# Designing a minibinder against a Flavobacterium SCP2 domain-containing protein

Target, an SCP2 domain-containing protein from Flavobacterium: MSKASEIKAAIKAIVDADPNYPMNVVVQSIEGETCTVKFASGFITSDVRLNATVTDGEDYLLLTPLEGSDVTILSIDGTLSNLVVIKIDQLKKFEFFQSGLKVAFDSEDKKVQIKNEAVNLKDLFSGFADIIKILKVGVLAPNAPSSTVTPDVLTAVEQLEAKINQLLK

Starting binder: MSKRKKREVIDVERFQKMAEKPDDIQQFIYEIIIAINDLLDRIEELEEEDDEDDEEEIEELEKKLAILIELLAKLIERKKKQEEEEQ

All structures and binding effects here are computed rather than measured, and they may be mistaken.

1. Q: What does E31D/I69N do to the starting binder? Glu31, in helix 2, rests against target Phe39, while Ile69, in helix 3, grazes target Ile7. A: It brings a large predicted loss, and the mutant cannot be placed reliably. Aspartate may be too short to reach Phe39, or a polar residue at 69 may unsettle the binder's helices.

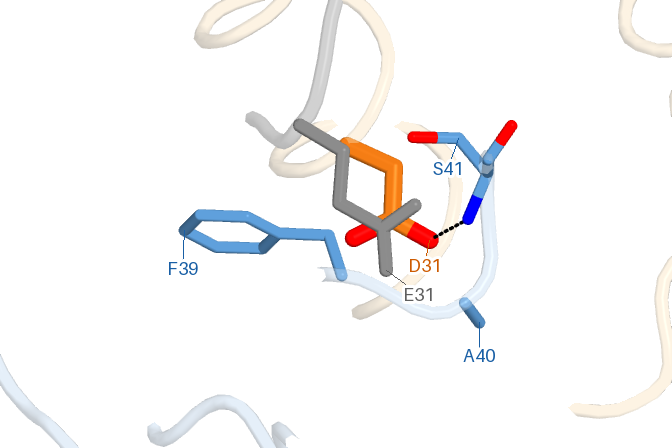
E31D near target Phe39, Ala40 and Ser41, with the old side chain gray, the new one orange and target residues blue. The close-ups each come from a single predicted structure, whose polar contacts are dashed; the discussion ignores those that don't recur across predictions.

2. Q: How does I10V/F15T/Q26R/E31W fare? Binder Ile10, in a loop, and Phe15, in helix 1, both meet target Phe43, and Phe15 also meets Ser41. In helix 2, Gln26 lies against target Tyr21 and Glu31 against Phe39. A: The predicted loss is large, with no dependable pose. Less nonpolar cover for Phe43 and a bulky tryptophan at 31 are both plausible causes.

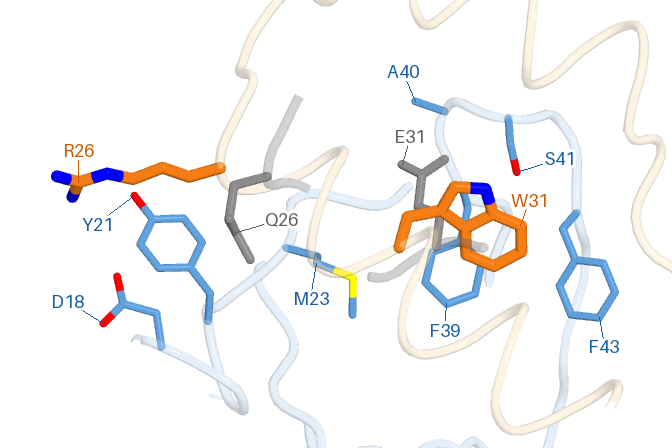
E31W and Q26R, with target Tyr21, Phe39 and Phe43.

3. Q: What about I10V/R14V? Binder Ile10 touches target Phe43, and Arg14, in helix 1, leans on target Ser41 and hydrogen bonds to its backbone. A: Predicted binding is essentially unchanged, so the parent stays. The valines keep contact with Phe43 and Ser41 respectively, and binder Asp38 picks up a hydrogen bond to target Thr45. The arginine's hydrogen bond appears dispensable.

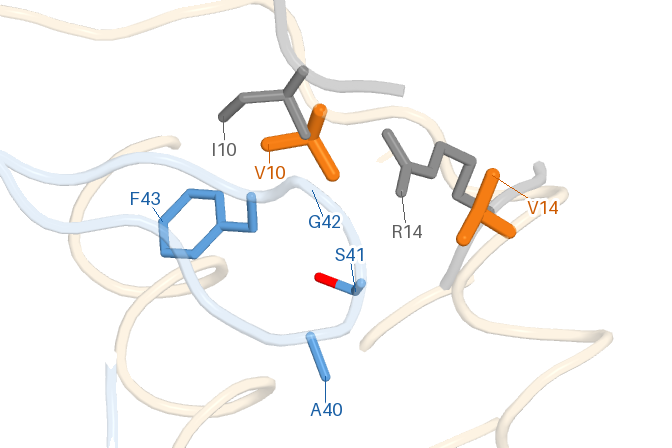
R14V and I10V beside target Ser41, Gly42 and Phe43.

4. Q: What follows from K6L/N37I? Lys6, in the binder's N-terminal loop, brushes target Ser46, and Asn37, in helix 2, lightly touches target Ile11, Thr79 and Leu80. A: A predicted loss. Leu6 finds no lasting contact, and although Ile37 settles against Leu80, binder Ile34 loses target Thr45 and Leu83. The new greasy contact may come at the price of shifting helix 2.

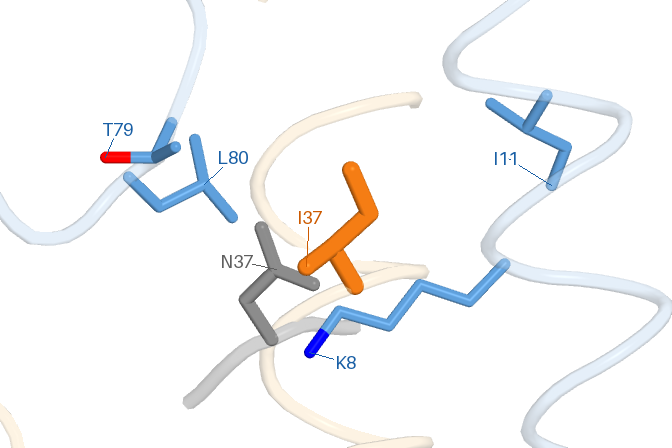
N37I among target Lys8, Ile11, Thr79 and Leu80.

5. Q: What happens with Q27M/Y30F in helix 2? Binder Gln27 touches target Met23 and hydrogen bonds to the backbone of Asn24. Binder Tyr30 sits against target Tyr21 and Leu80 and hydrogen bonds to the backbone of Asp18. A: The mutant takes a large predicted loss, and its placement is uncertain. Both substitutions remove polar groups that bond to target backbone, which may be what holds this end of the helix in register.

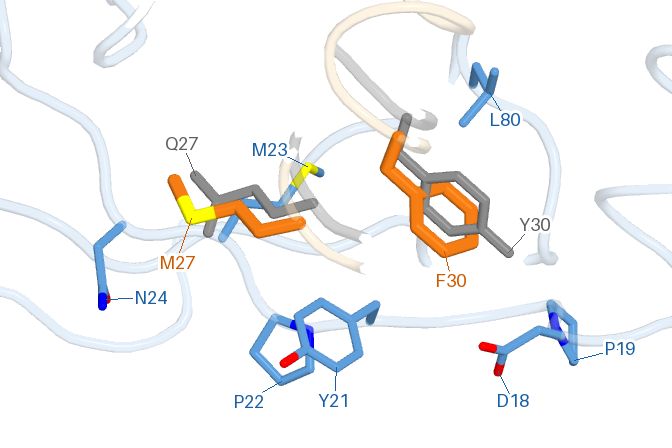
Y30F and Q27M, with target Asp18, Tyr21, Met23, Asn24 and Leu80.

6. Q: Where does K6L/R14Y/F15L/I69A lead? Binder Lys6 and Ile69 only skim target Ser46 and Ile7, respectively. Arg14 bonds to the backbone of target Ser41, and Phe15 covers Ser41 and Phe43. A: To a predicted loss, without a trustworthy pose. Tyrosine may be too bulky at 14, or leucine a poorer partner for Phe43, but the four substitutions cannot be separated.

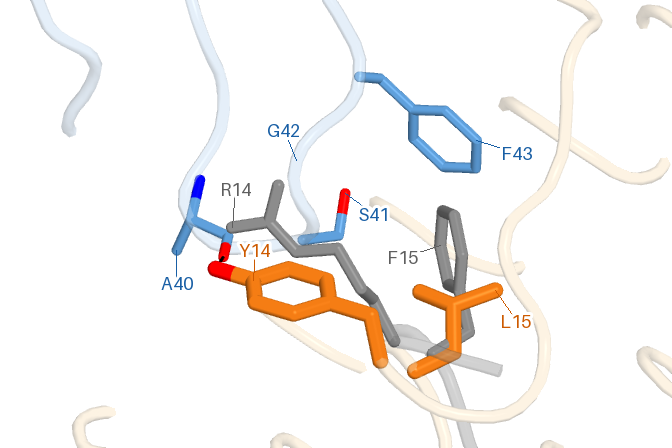
R14Y and F15L near target Ser41, Gly42 and Phe43.

7. Q: How does K6Y/E31V compare with the parent? Binder Lys6 makes glancing contact with target Ser46, and Glu31 lies on target Phe39. A: A large loss is predicted, and no clear binding mode emerges. Shorter, larger and now branched replacements for Glu31 have all accompanied large losses. Glutamate's reach and polar tip probably suit the site, though it has never been changed alone.

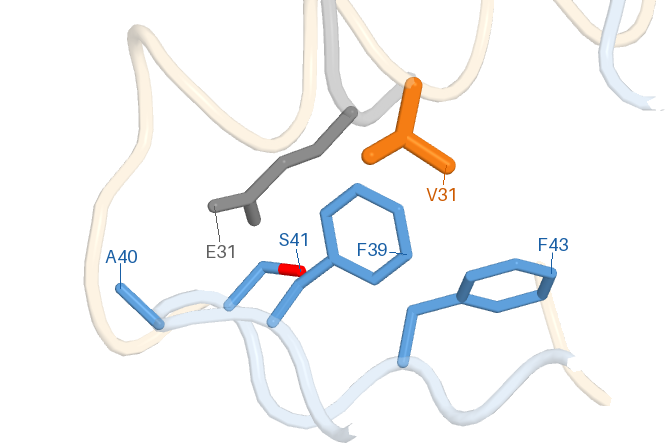
E31V beside target Phe39, Ser41 and Phe43.

8. Q: What is the effect of Y30K/A35L? Binder Tyr30 engages target Asp18, Tyr21 and Leu80, while Ala35, further along helix 2, sits against target Phe43. A: This is a predicted loss, with the pose unresolved. Lysine lacks the ring that fits between Tyr21 and Leu80, and leucine may crowd Phe43. Together with Y30F, it hints that position 30 benefits from both ring and hydroxyl.

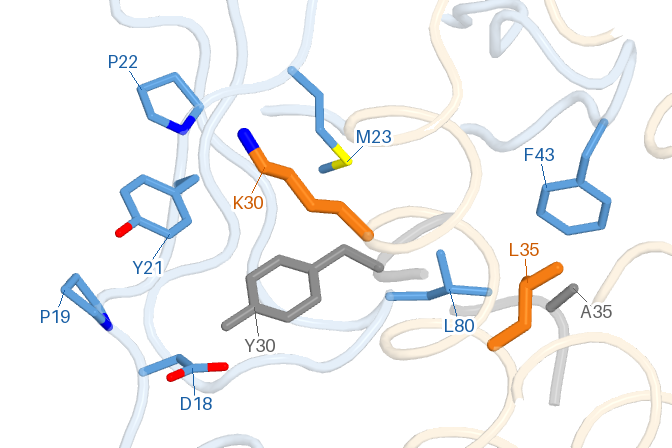
Y30K and A35L, with target Asp18, Tyr21, Phe43 and Leu80.

9. Q: What does R7Y/R14V do? Arg7, in the binder's N-terminal loop, has no persistent target contact, and Arg14 bonds to the backbone of target Ser41. A: It gives a predicted gain and becomes the parent. Tyr7 makes no steady contact either, and Val14 only grazes Ser41. However, binder Lys5 now lies along target Ser46 and hydrogen bonds to its backbone and to Thr45. The loop may be better seated, though neither substitution can take sole credit.

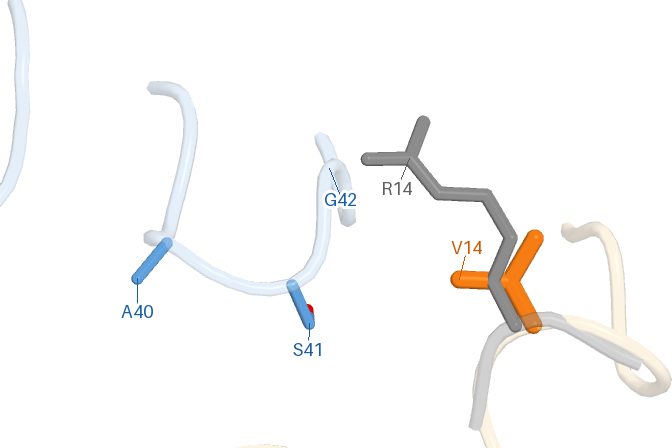
R14V near target Ala40, Ser41 and Gly42.

10. Q: How does the new parent respond to K5R/E8D/E31L/N37R? Binder Lys5 engages target Thr45, Ser46 and Asp47, and Glu8 lies on target Ile44. Glu31 touches target Phe39 and now hydrogen bonds to Ser41, while Asn37 bonds to target Ser81 and the backbone of Thr79. A: With a large predicted loss and no reliable pose. Leucine cannot keep the Ser41 bond, and arginine may be too long for the space at 37. Even the charge-preserving substitutions alter reach, so any of the four could contribute.

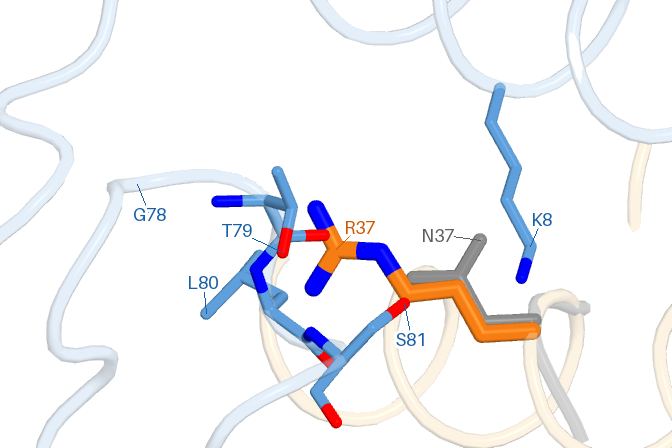
N37R laid onto the parent's pose, near target Thr79, Leu80 and Ser81.

11. Q: What comes of M18A/E55K/E70K/I76V? Met18, in helix 1, contacts target Ser41. In helix 3, Ile76 skims target Ile14 and Val15, while Glu55 and Glu70 make no regular contact. A: A predicted gain, and all four are carried forward. Ala18 still meets Ser41, Val76 still grazes Ile14, and the lysines stay off the target. Binder Val14 gains contact with target Gly42, and binder Phe28 with Ser41. A smaller residue at 18 may let the binder sit closer, though the charge reversals could also matter.

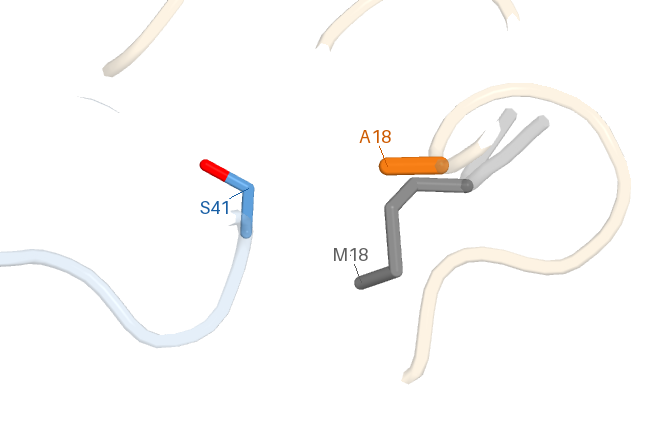
M18A next to target Ser41.

12. Q: What about E8P/L68A? Binder Glu8 rests on the target strand at Ile44, and Leu68, in helix 3, has no stable target contact. A: The result is a large predicted loss. Pro8 merely brushes target Ser46, Ala68 remains off the target, and binder Lys5 loses its hold on Thr45 and Ser46. Proline's constrained backbone may pull the loop out of line, while trimming Leu68 could weaken the binder's own fold.

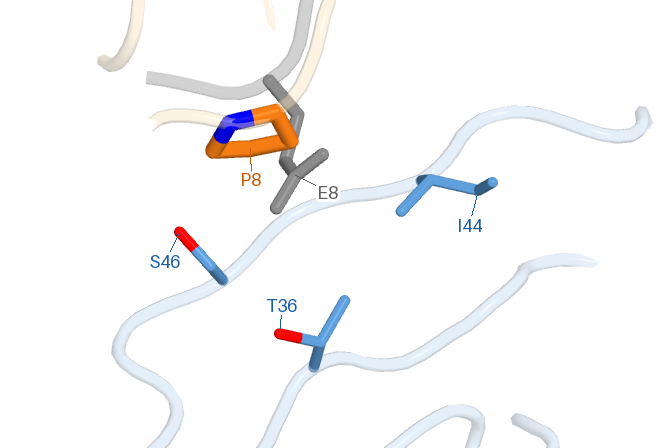
E8P, with target Thr36, Ile44 and Ser46.

13. Q: And if the pair is E8P/D38H? Binder Glu8 touches target Ile44, and Asp38, in helix 2, hydrogen bonds to target Thr45. A: Again the predicted loss is large. His38 keeps the Thr45 bond and Pro8 lies against Thr45, yet binder Lys5 loses the same contacts as before. E8P is common to both mutants, making it the likeliest cause.

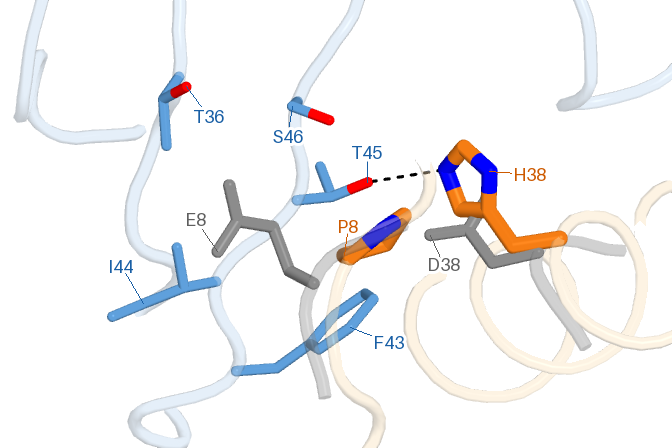
E8P and D38H along target Phe43, Ile44, Thr45 and Ser46.

14. Q: How does K6Q/V14F/D24K/I36A turn out? The backbone of binder Lys6 hydrogen bonds to target Ser46, and Val14 touches target Gly42. Asp24, in the loop before helix 2, hydrogen bonds to target Tyr21, and Ile36, within that helix, meets target Ile11. A: It shows a large predicted loss and cannot be positioned with confidence. Glutamine could retain a backbone bond, so suspicion falls more on crowding at 14, charge reversal at 24 or reduced nonpolar contact at 36.

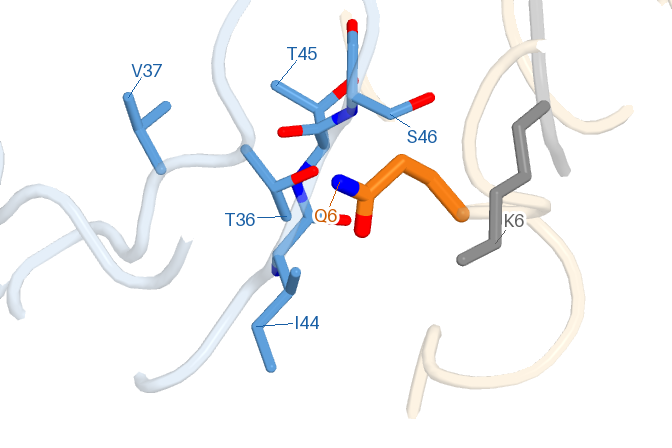
K6Q laid onto the parent's pose, near target Ile44, Thr45 and Ser46.

15. Q: What does F28L/E85A change? Phe28, in helix 2, presses against target Ser41, and Glu85, in helix 3, has no consistent target contact. A: It yields a predicted gain and becomes the parent. Leu28 only grazes Ser41 and Ala85 stays clear of the target, while binder Val14 now rests on Ser41. Less bulk at 28 may let helix 1 settle in, although a contribution from E85A is possible.

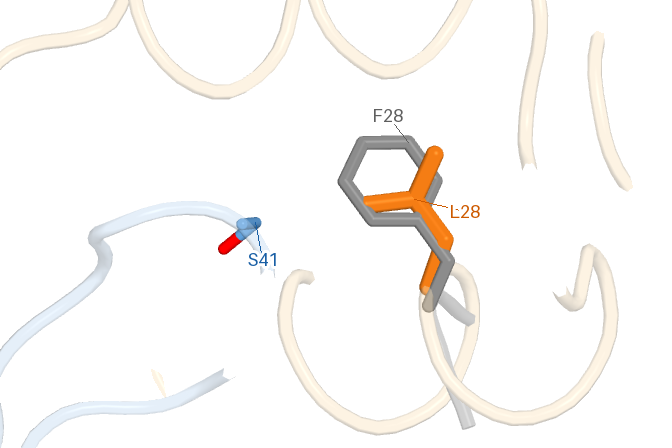
F28L beside target Ser41.

That mutant is the best design overall, carrying R7Y/R14V/M18A/F28L/E55K/E70K/I76V/E85A. It shows a large predicted gain over the start, and its interface is modelled with confidence.

Final binder: MSKRKKYEVIDVEVFQKAAEKPDDIQQLIYEIIIAINDLLDRIEELEEEDDEDDKEEIEELEKKLAILIKLLAKLVERKKKQEEAEQ

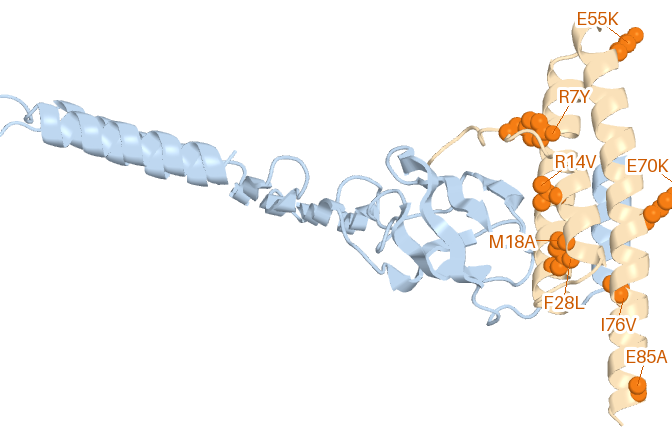
The final complex, with the target pale blue, the binder pale orange and side chains that differ from the start as orange spheres.

So what does this target want? The predictions favor a nonpolar center. Binder Ile10, Phe15, Ile34 and Ala35 surround target Phe43, with Ile34 also reaching Phe39, Leu80 and Leu83. Binder Ile33, Ile36 and Leu40 cover the target helix around Ile7 and Ile11.

Around that center, they favor polar side chains of the right length: binder Asp24 and Gln27 at target Tyr21, Tyr30 at the Asp18 backbone, Glu31 at Ser41, Asn37 at Thr79 to Ser81, and Asp38 at Thr45. Binder Lys5 and Glu8 hold the N-terminal loop along target Ile44 to Asp47. Binder Asp41 also forms a salt bridge with target Lys8, though no mutant tests it.

Near target Ser41 and Gly42, the predictions favor modest side chains such as binder Val14, Ala18 and Leu28. They argue against proline at binder position 8, aromatic rings at 14, and replacing Tyr30 or Glu31. Since every mutant combines substitutions, these single-position preferences remain inferences.